Biochemist: The target is a bacterial GyrI-like domain-containing protein, with this sequence: MDTVALKPRIVTMGEWTAVGLALDCPNYDCQGISELWQRLNAFLGRIDAPRDRYGISIPMPGGKGIHYWTAVRLMPGDAIPAGLDSIAIPSKRYAVWHFHDDPHRLPRAMGDIFSRRLLDAGLHHDPHWVALEHYPAGFLDEQGGKLHCDLMVAIS

The starting minibinder is: MSEKEEKILEKLFNKYIRLLQVAKALEFQKHYGSEEGKKALREQIEKLIEEFKGDPENKEYVEFLEEKKKEL

Modelled complex:
């Protein structure tokens, strides 16, 4: 029983600006991610505007950890609110798998993408690695507790 | 946001997203990493196993982490 499709969609995203909050995760210790998302969601909740949200993972120099961002995409005419930061995300091609399942299955779905799905599709991830979690507005199914998100892996 | 949605989001960001980073990191280390990076990831996996293993609710996450440690 597979939670993601065998083949991905291929999407090119041009350069864009992510606006949000960042956490340095040396040694891949990401304990603060929940608090980071709580802070972003508090900012967004006051606006009461449905925005797609992104989790962005970028390797630290030396490869011994990640920089993690929780963010929205900066749209034309937006101002960056006080208390949020921004980062430019370079133009990249992504292999994209849609996830729609109980959130507890998410880590294994990502593991399956890397151990099987990417290889089976004949794809190679970009050595200047960027991985995105894309949470569209309404990403949580209220009735069933299911999560909608796209798992996006930069490819070369 | 309802109380049910808050609970789901709390689990998502406290557990599942942290475990998701392990899957991402493992793939990077297998293809582009160094012995120092692999050691760091192995140690973090071991810390997560210790954090999670005392709770039956986390059994499948401990199994996931053990599998990923073996792949490293």
């Amino acid at each position: 029983m597979d939670t993601v499709a065998l083949k991905p969609r291929i999407v090119t995203m041009g350069e864009w600006t992510a606006v949000g909050l960042a956490l340095d995760c040396p040694n891949y210790d990401c304990q603060g991610i929940s608090e980071l998302w709580q802070r972003l969601n508090a900012f967004l909740g006051r606006i009461d505007a449905p925005r797609d949200r992104y989790g962005i993972s970028i390797p630290m120099p030396g490869g011994k950890g990640i920089h993690y961002w929780t963010a929205v995409r900066l749209m034309p005419g937006d101002a960056i609110p006080a208390g949020l930061d921004s980062i430019a995300i370079p133009s990249k091609r992504y292999a994209v798998w849609h996830f729609h399942d109980d959130p507890h299955r998410l880590p294994r779905a990502m593991g399956d993408i890397f151990s099987r799905r990417l290889l089976d599709a004949g794809l190679h991830h970009d050595p200047h690695w960027v991985a995105l979690e894309h949470y569209p507005a309404g990403f949580l199914d209220e009735q069933g507790g299911k999560l909608h998100c796209d798992l996006m892996v930069a490819i070369s | 946001m309802s109380e049910k949605e808050e609970k789901i989001l709390e689990k998502l960001f406290n557990k599942y997203i942290r475990l998701l980073q392990v899957a991402k990191a493992l793939e990077f280390q297998k293809h582009y990493g160094s012995e120092e990076g692999k050691k760091a990831l192995r140690e973090q996996i071991e810390k997560l196993i210790e954090e999670f293993k005392g709770d039956p609710e986390n059994k499948e996450y401990v199994e996931f982490l053990e599998e990923k440690k073996k792949e490293l």

Structural biologist: All the structures and effects here come from a prediction model, and real binding may differ.

Biochemist: What does K24I do, in the binder's first helix?

Structural biologist: It is expected to help, and this mutant becomes the incumbent. The lysine forms a hydrogen bond to target S57 and a salt bridge with E133, while lying against M110, F114 and A131. Isoleucine gives up those polar bonds but keeps the nonpolar neighbours and adds W129. I infer that this largely hydrophobic patch suits a branched hydrocarbon better than a charge that is costly to strip of water.

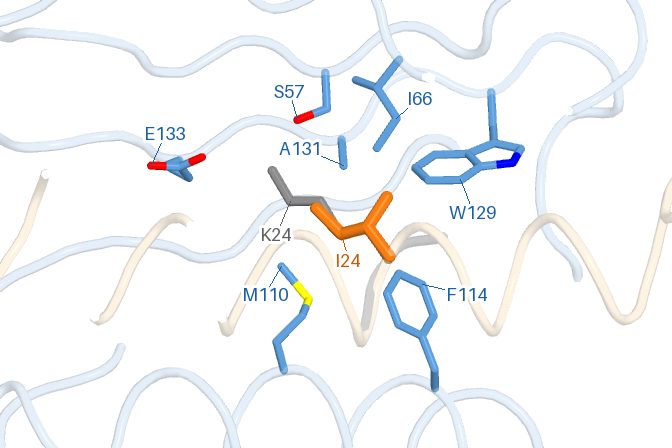
K24I near target S57, M110, F114, W129 and E133, with the old side chain gray, the new one orange and target residues blue. Only one of the repeated predictions is pictured each time, with dashes for its possible hydrogen bonds; the text counts only contacts that most of the models share.

Biochemist: What about L41R/E67D, in the second and third helices?

Structural biologist: The predicted effect is negative, so we keep K24I alone. Arginine stays against target Y28, as leucine does, and adds a hydrogen bond to the backbone of N27. The shorter aspartate preserves the salt bridge to target R108. However, binder Q29 loses its hydrogen bonds to target Y28 and G63, which may outweigh the gain.

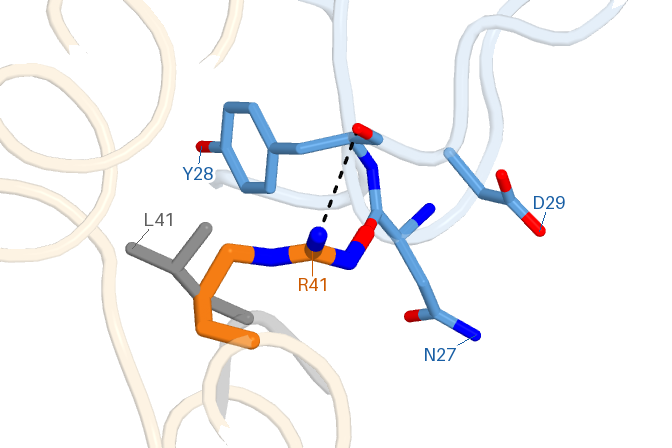
L41R beside target N27, Y28 and D29.

Biochemist: And G37Q/E63D, in the same two helices?

Structural biologist: That mutant is much less likely to bind, by the model, and is dropped. Glutamine reaches the backbone of target G62, where glycine has little contact, while aspartate loses the glutamate's faint touch on target R108. Meanwhile, binder A23, E27 and F28 lose contact with target M110, H125 and P59, respectively. The new hydrogen bond may come at the price of the first helix's fit.

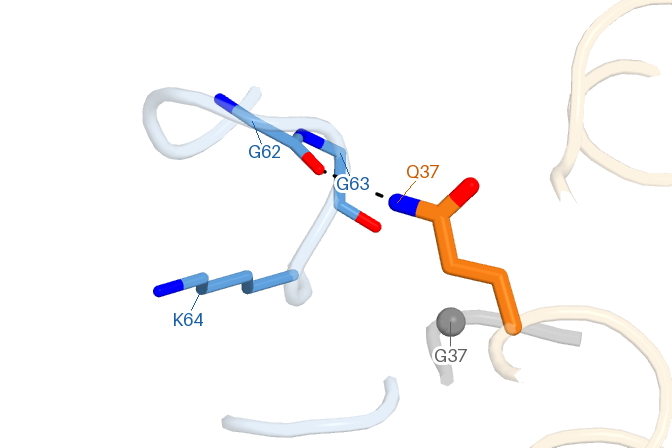
G37Q with target G62, G63 and K64.

Biochemist: How does E5K/Y16W fare, in the first helix?

Structural biologist: The predicted effect is neutral, and the incumbent stays. Lysine keeps the contact with target L140 and gains a salt bridge to E142. Tryptophan still meets target P103 and H104 but, despite its larger ring, misses P107, which tyrosine reaches. A gain and a loss could be cancelling.

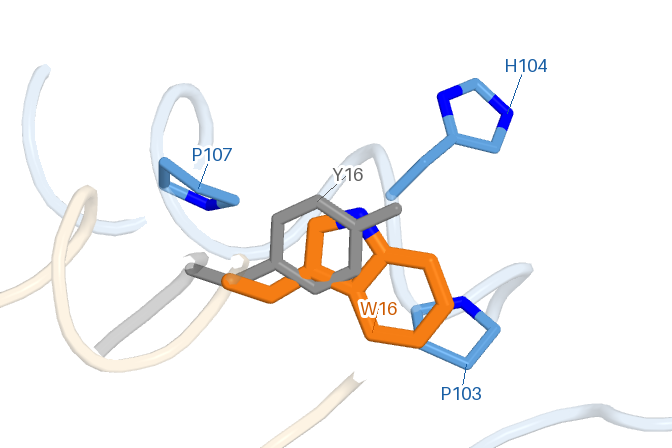
Y16W alongside target P103, H104 and P107.

Biochemist: What happens with A25G/S34D?

Structural biologist: It is expected to make little difference, and isn't retained. Alanine's methyl group, on the first helix, rests against target Y28, which glycine only grazes. Binder position 34 lies in a loop at the fringe, with serine brushing target G62 and aspartate brushing K64. Little contact is at stake at either site.

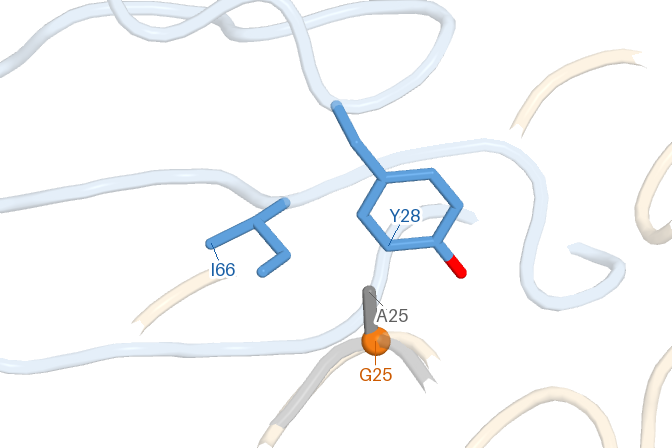
A25G near target Y28 and I66.

Biochemist: Next is N14G/Q44V, in the first and second helices.

Structural biologist: By the model, this mutant is more likely to bind, and it takes over as incumbent. Asparagine lies against target S34, whereas glycine hydrogen-bonds to it through the backbone. Valine keeps the glutamine's contact with target D29 but not Y28. Binder F13 also picks up target Y135 and F139. Removing a side chain may let the helix settle into better aromatic packing, though neither mutation is seen alone.

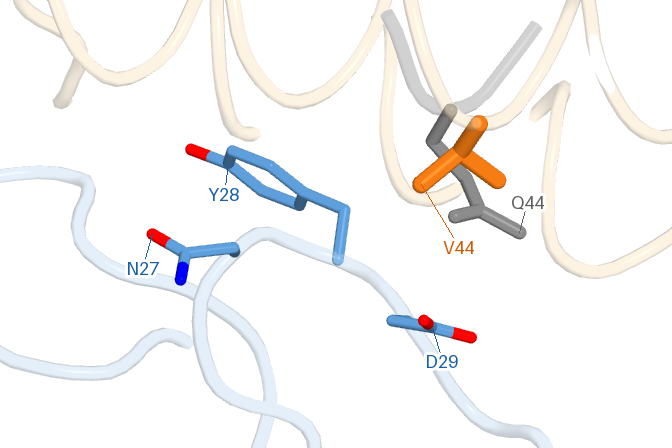
Q44V next to target N27, Y28 and D29.

Biochemist: What does F64Y do in the third helix?

Structural biologist: It is expected to hurt badly, so phenylalanine stays. The original ring lies across target P107 and R108, but tyrosine holds only R108. Farther away, binder F13 loses target Y135 and F139. The added hydroxyl probably fits poorly here and shifts how the binder sits.

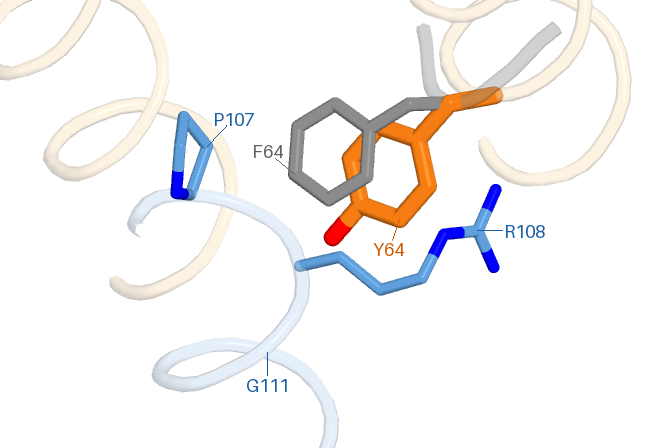
F64Y with target P107, R108 and G111.

Biochemist: And L9E/Q21H, both in the first helix?

Structural biologist: The predicted effect is positive, and both mutations join the incumbent. Leucine touches target F139 and L140; glutamate keeps F139 and forms a salt bridge with R53. Glutamine 21 by now only skims target C30, I33 and I66, whereas histidine's flat ring sits against them. Charge pairing and a better-filled hollow are both plausible reasons, and I can't divide the credit.

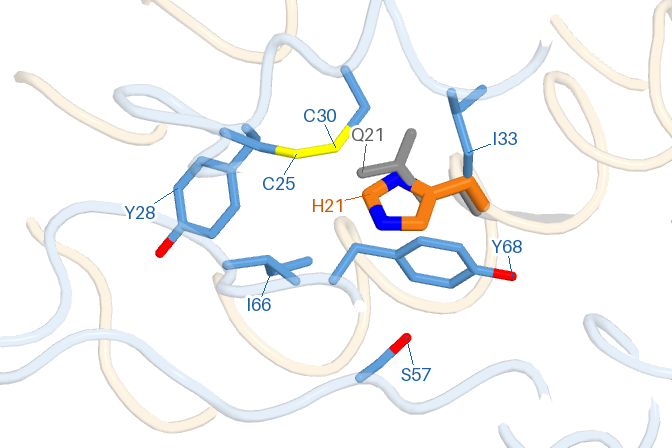
Q21H among target residues including C30, I33 and I66.

Biochemist: What about K68R, late in the third helix?

Structural biologist: Predicted binding is about the same, so we keep lysine. It has only a glancing contact with target G111. Arginine brings its positive charge near target R108, which offers no attraction but apparently costs little at this edge.

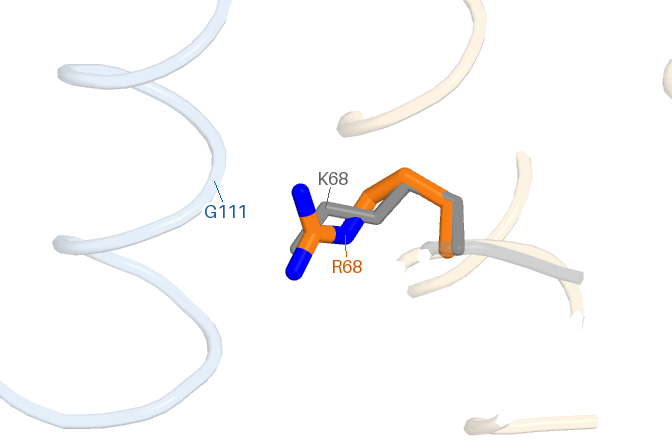
K68R near target G111.

Biochemist: How does L19V/N58L compare?

Structural biologist: It is less likely to bind, by the model, and is set aside. Valine, in the first helix, touches target P107 just as leucine does, and loop position 58 has no lasting target contact with either side chain. Binder L12 loses target F139, but other contacts appear, so the contacts give no clear explanation. Valine's weaker preference for helices might contribute.

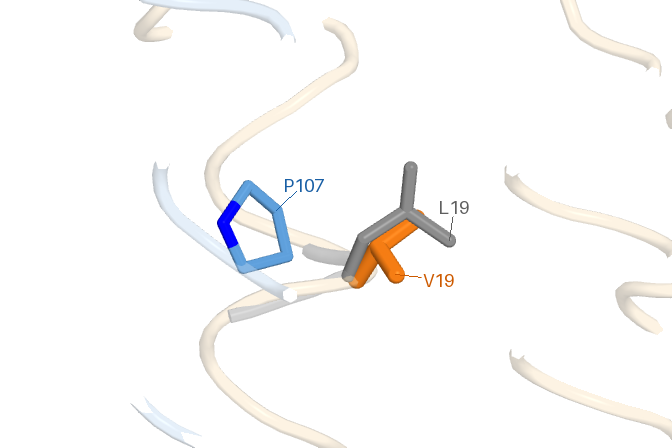
L19V beside target P107.

Biochemist: What of E5L/A25G, toward opposite ends of the first helix?

Structural biologist: The predicted effect is strongly negative, and the incumbent stands. Leucine still touches target E142 and removes the glutamate's like-charge pairing, while glycine again nearly loses target Y28. Binder G14 loses its hydrogen bond to target S34, and I17 its contact with W37. A25G is tolerated earlier, but with a different partner and background, so I can't simply blame leucine.

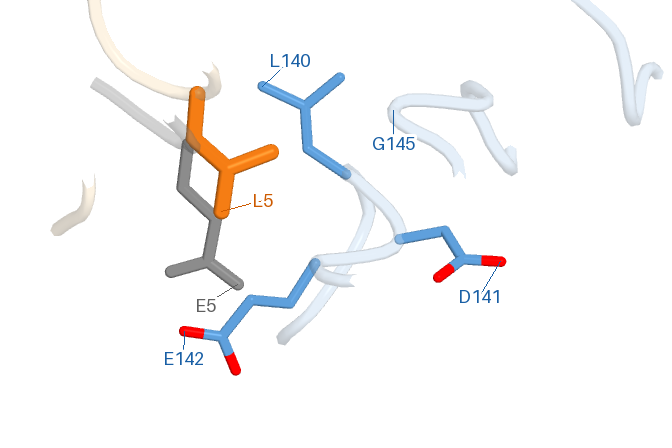
E5L with target L140, D141, E142 and G145.

Biochemist: And E5Q/A23P, in that same helix?

Structural biologist: No real change is expected, and it isn't adopted. Glutamine removes the negative charge near target E142 and hydrogen-bonds to the backbone of L140. Proline keeps alanine's contact with target M110 and adds G111. Proline usually strains a helix, so these gains could be masking a cost.

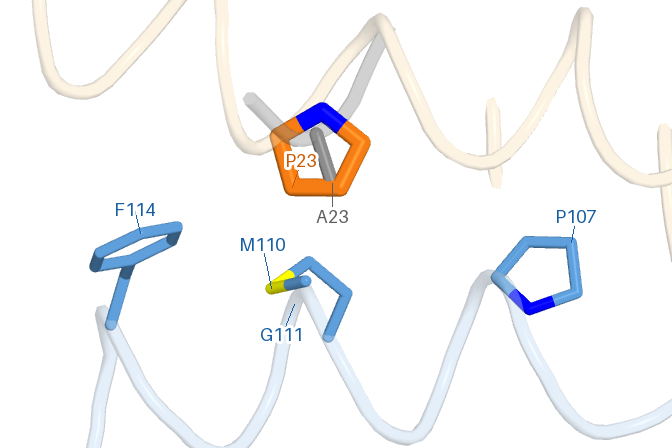
A23P near target P107, M110, G111 and F114.

Biochemist: What does G14L/L41F do, across the first two helices?

Structural biologist: The model makes it far less likely to bind, so we discard it. Leucine keeps the backbone hydrogen bond to target S34 and adds contacts with S34, W37 and Q38. Phenylalanine meets target Y28 as its predecessor does. But binder E9 loses its salt bridge to target R53. Extra bulk at either site may displace the binder even while adding contacts.

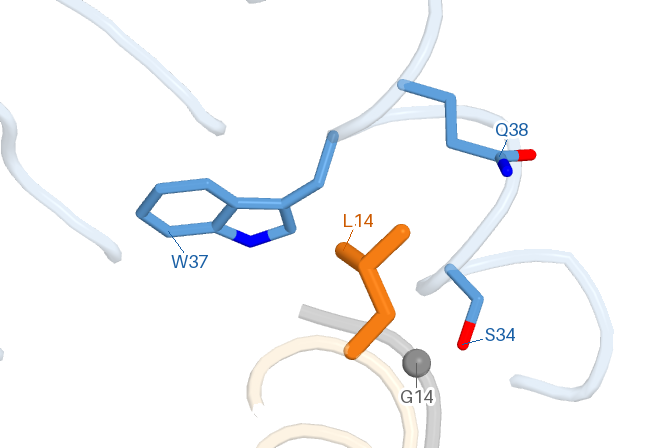
G14L with target S34, W37 and Q38.

Biochemist: What about H31R, near the end of the first helix?

Structural biologist: It is expected to hurt, and histidine stays. Its ring rests against target H125, whereas arginine instead hydrogen-bonds to the backbone of F114. Binder E27 also loses both its packing and its hydrogen bond with H125. That suggests binder H31 and E27 hold this target histidine together.

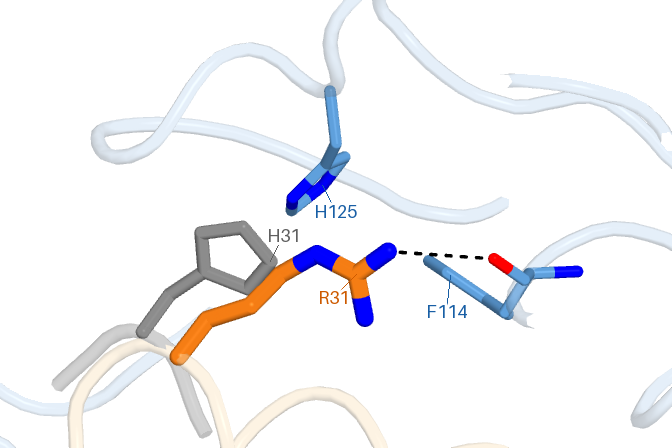
H31R near target F114 and H125.

Biochemist: How does L20A/E27F do, also in the first helix?

Structural biologist: It comes out about level in the predictions, leaving the incumbent in place. Alanine keeps target L106 and M110, trading E133 for P107. Phenylalanine retains target F114 and H125 and gains L118, but gives up W129 and the glutamate's hydrogen bond to H125. New hydrophobic contact may offset those losses.

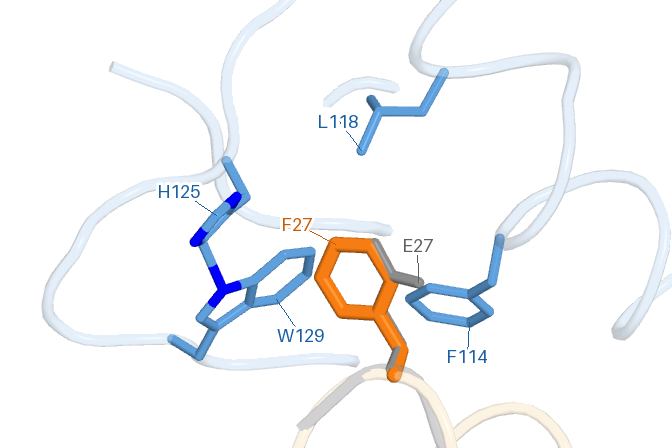
E27F among target F114, L118, H125 and W129.

Biochemist: And L12M/E27L, along the same helix?

Structural biologist: The predicted effect is negative, so neither is kept. Leucine 12 nestles among target Y135, F139 and L147; methionine keeps only Y135 and reaches toward L106. Leucine 27 touches target F114 and H125 but loses W129 and the hydrogen bond, without reaching L118 as phenylalanine does. Binder F28 loses W129 too. Poorer packing at either site could account for it.

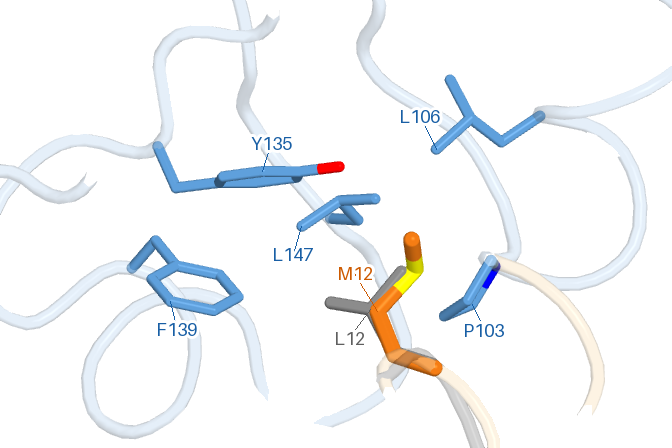
L12M with target L106, Y135, F139 and L147.

Biochemist: What does A23L do, partway along that helix?

Structural biologist: It is expected to hurt considerably, and alanine stays. Alanine tucks against target M110, while leucine loses it and meets P107 and G111 instead. Binder L12 also loses target F139. Since compact proline keeps M110 and is tolerated alongside E5Q, I infer that leucine projects too far for this spot.

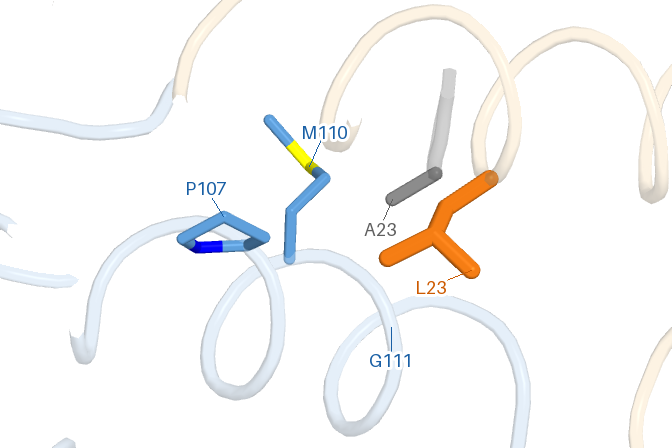
A23L beside target P107, M110 and G111.

Biochemist: Which design comes out best overall?

Structural biologist: The one carrying L9E/N14G/Q21H/K24I/Q44V. It has a confidently predicted interface and is much more likely to bind than the start, by the model. Its sequence is: MSEKEEKIEEKLFGKYIRLLHVAIALEFQKHYGSEEGKKALREVIEKLIEEFKGDPENKEYVEFLEEKKKEL

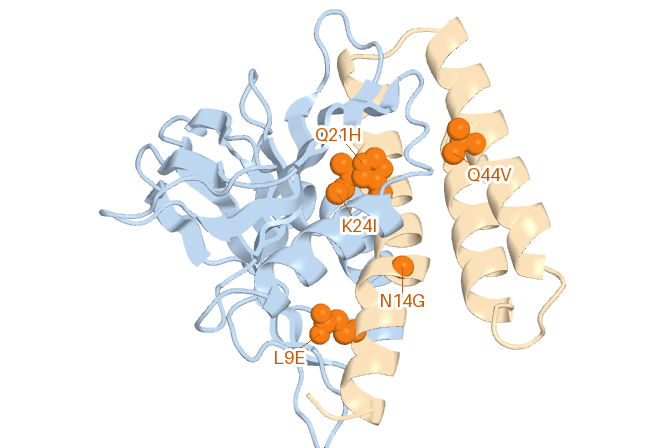
The whole final complex, with the target pale blue, the binder pale orange and side chains that differ from the start as orange spheres.

Biochemist: So what does this target want from a binder?

Structural biologist: The predictions favor a long first helix with a mostly nonpolar face. Binder L12 and F13 meet target Y135 and F139, I17 meets I33 and W37, L20 and I24 meet M110, and F28 and Y32 meet P59 and W129. At position 24, isoleucine is preferred to lysine despite the lost salt bridge. The second helix covers target N27 to D29, and the third supplies F64 against P107 and R108.

Polar groups fit where they have partners: binder E9 with target R53, E67 with R108, and E27 and H31 with H125. Position 23 seems to need a compact side chain. Glycine at 14, histidine at 21 and valine at 44 are favored too, though, like E9, each has support only as part of a pair.

The predictions argue against a hydroxyl on the ring at 64, leucine at 23, arginine at 31 and, less certainly, added bulk at 14, 37 or 41. They give little reason to chase an extra hydrogen bond at the rim if it disturbs the packing along the first helix.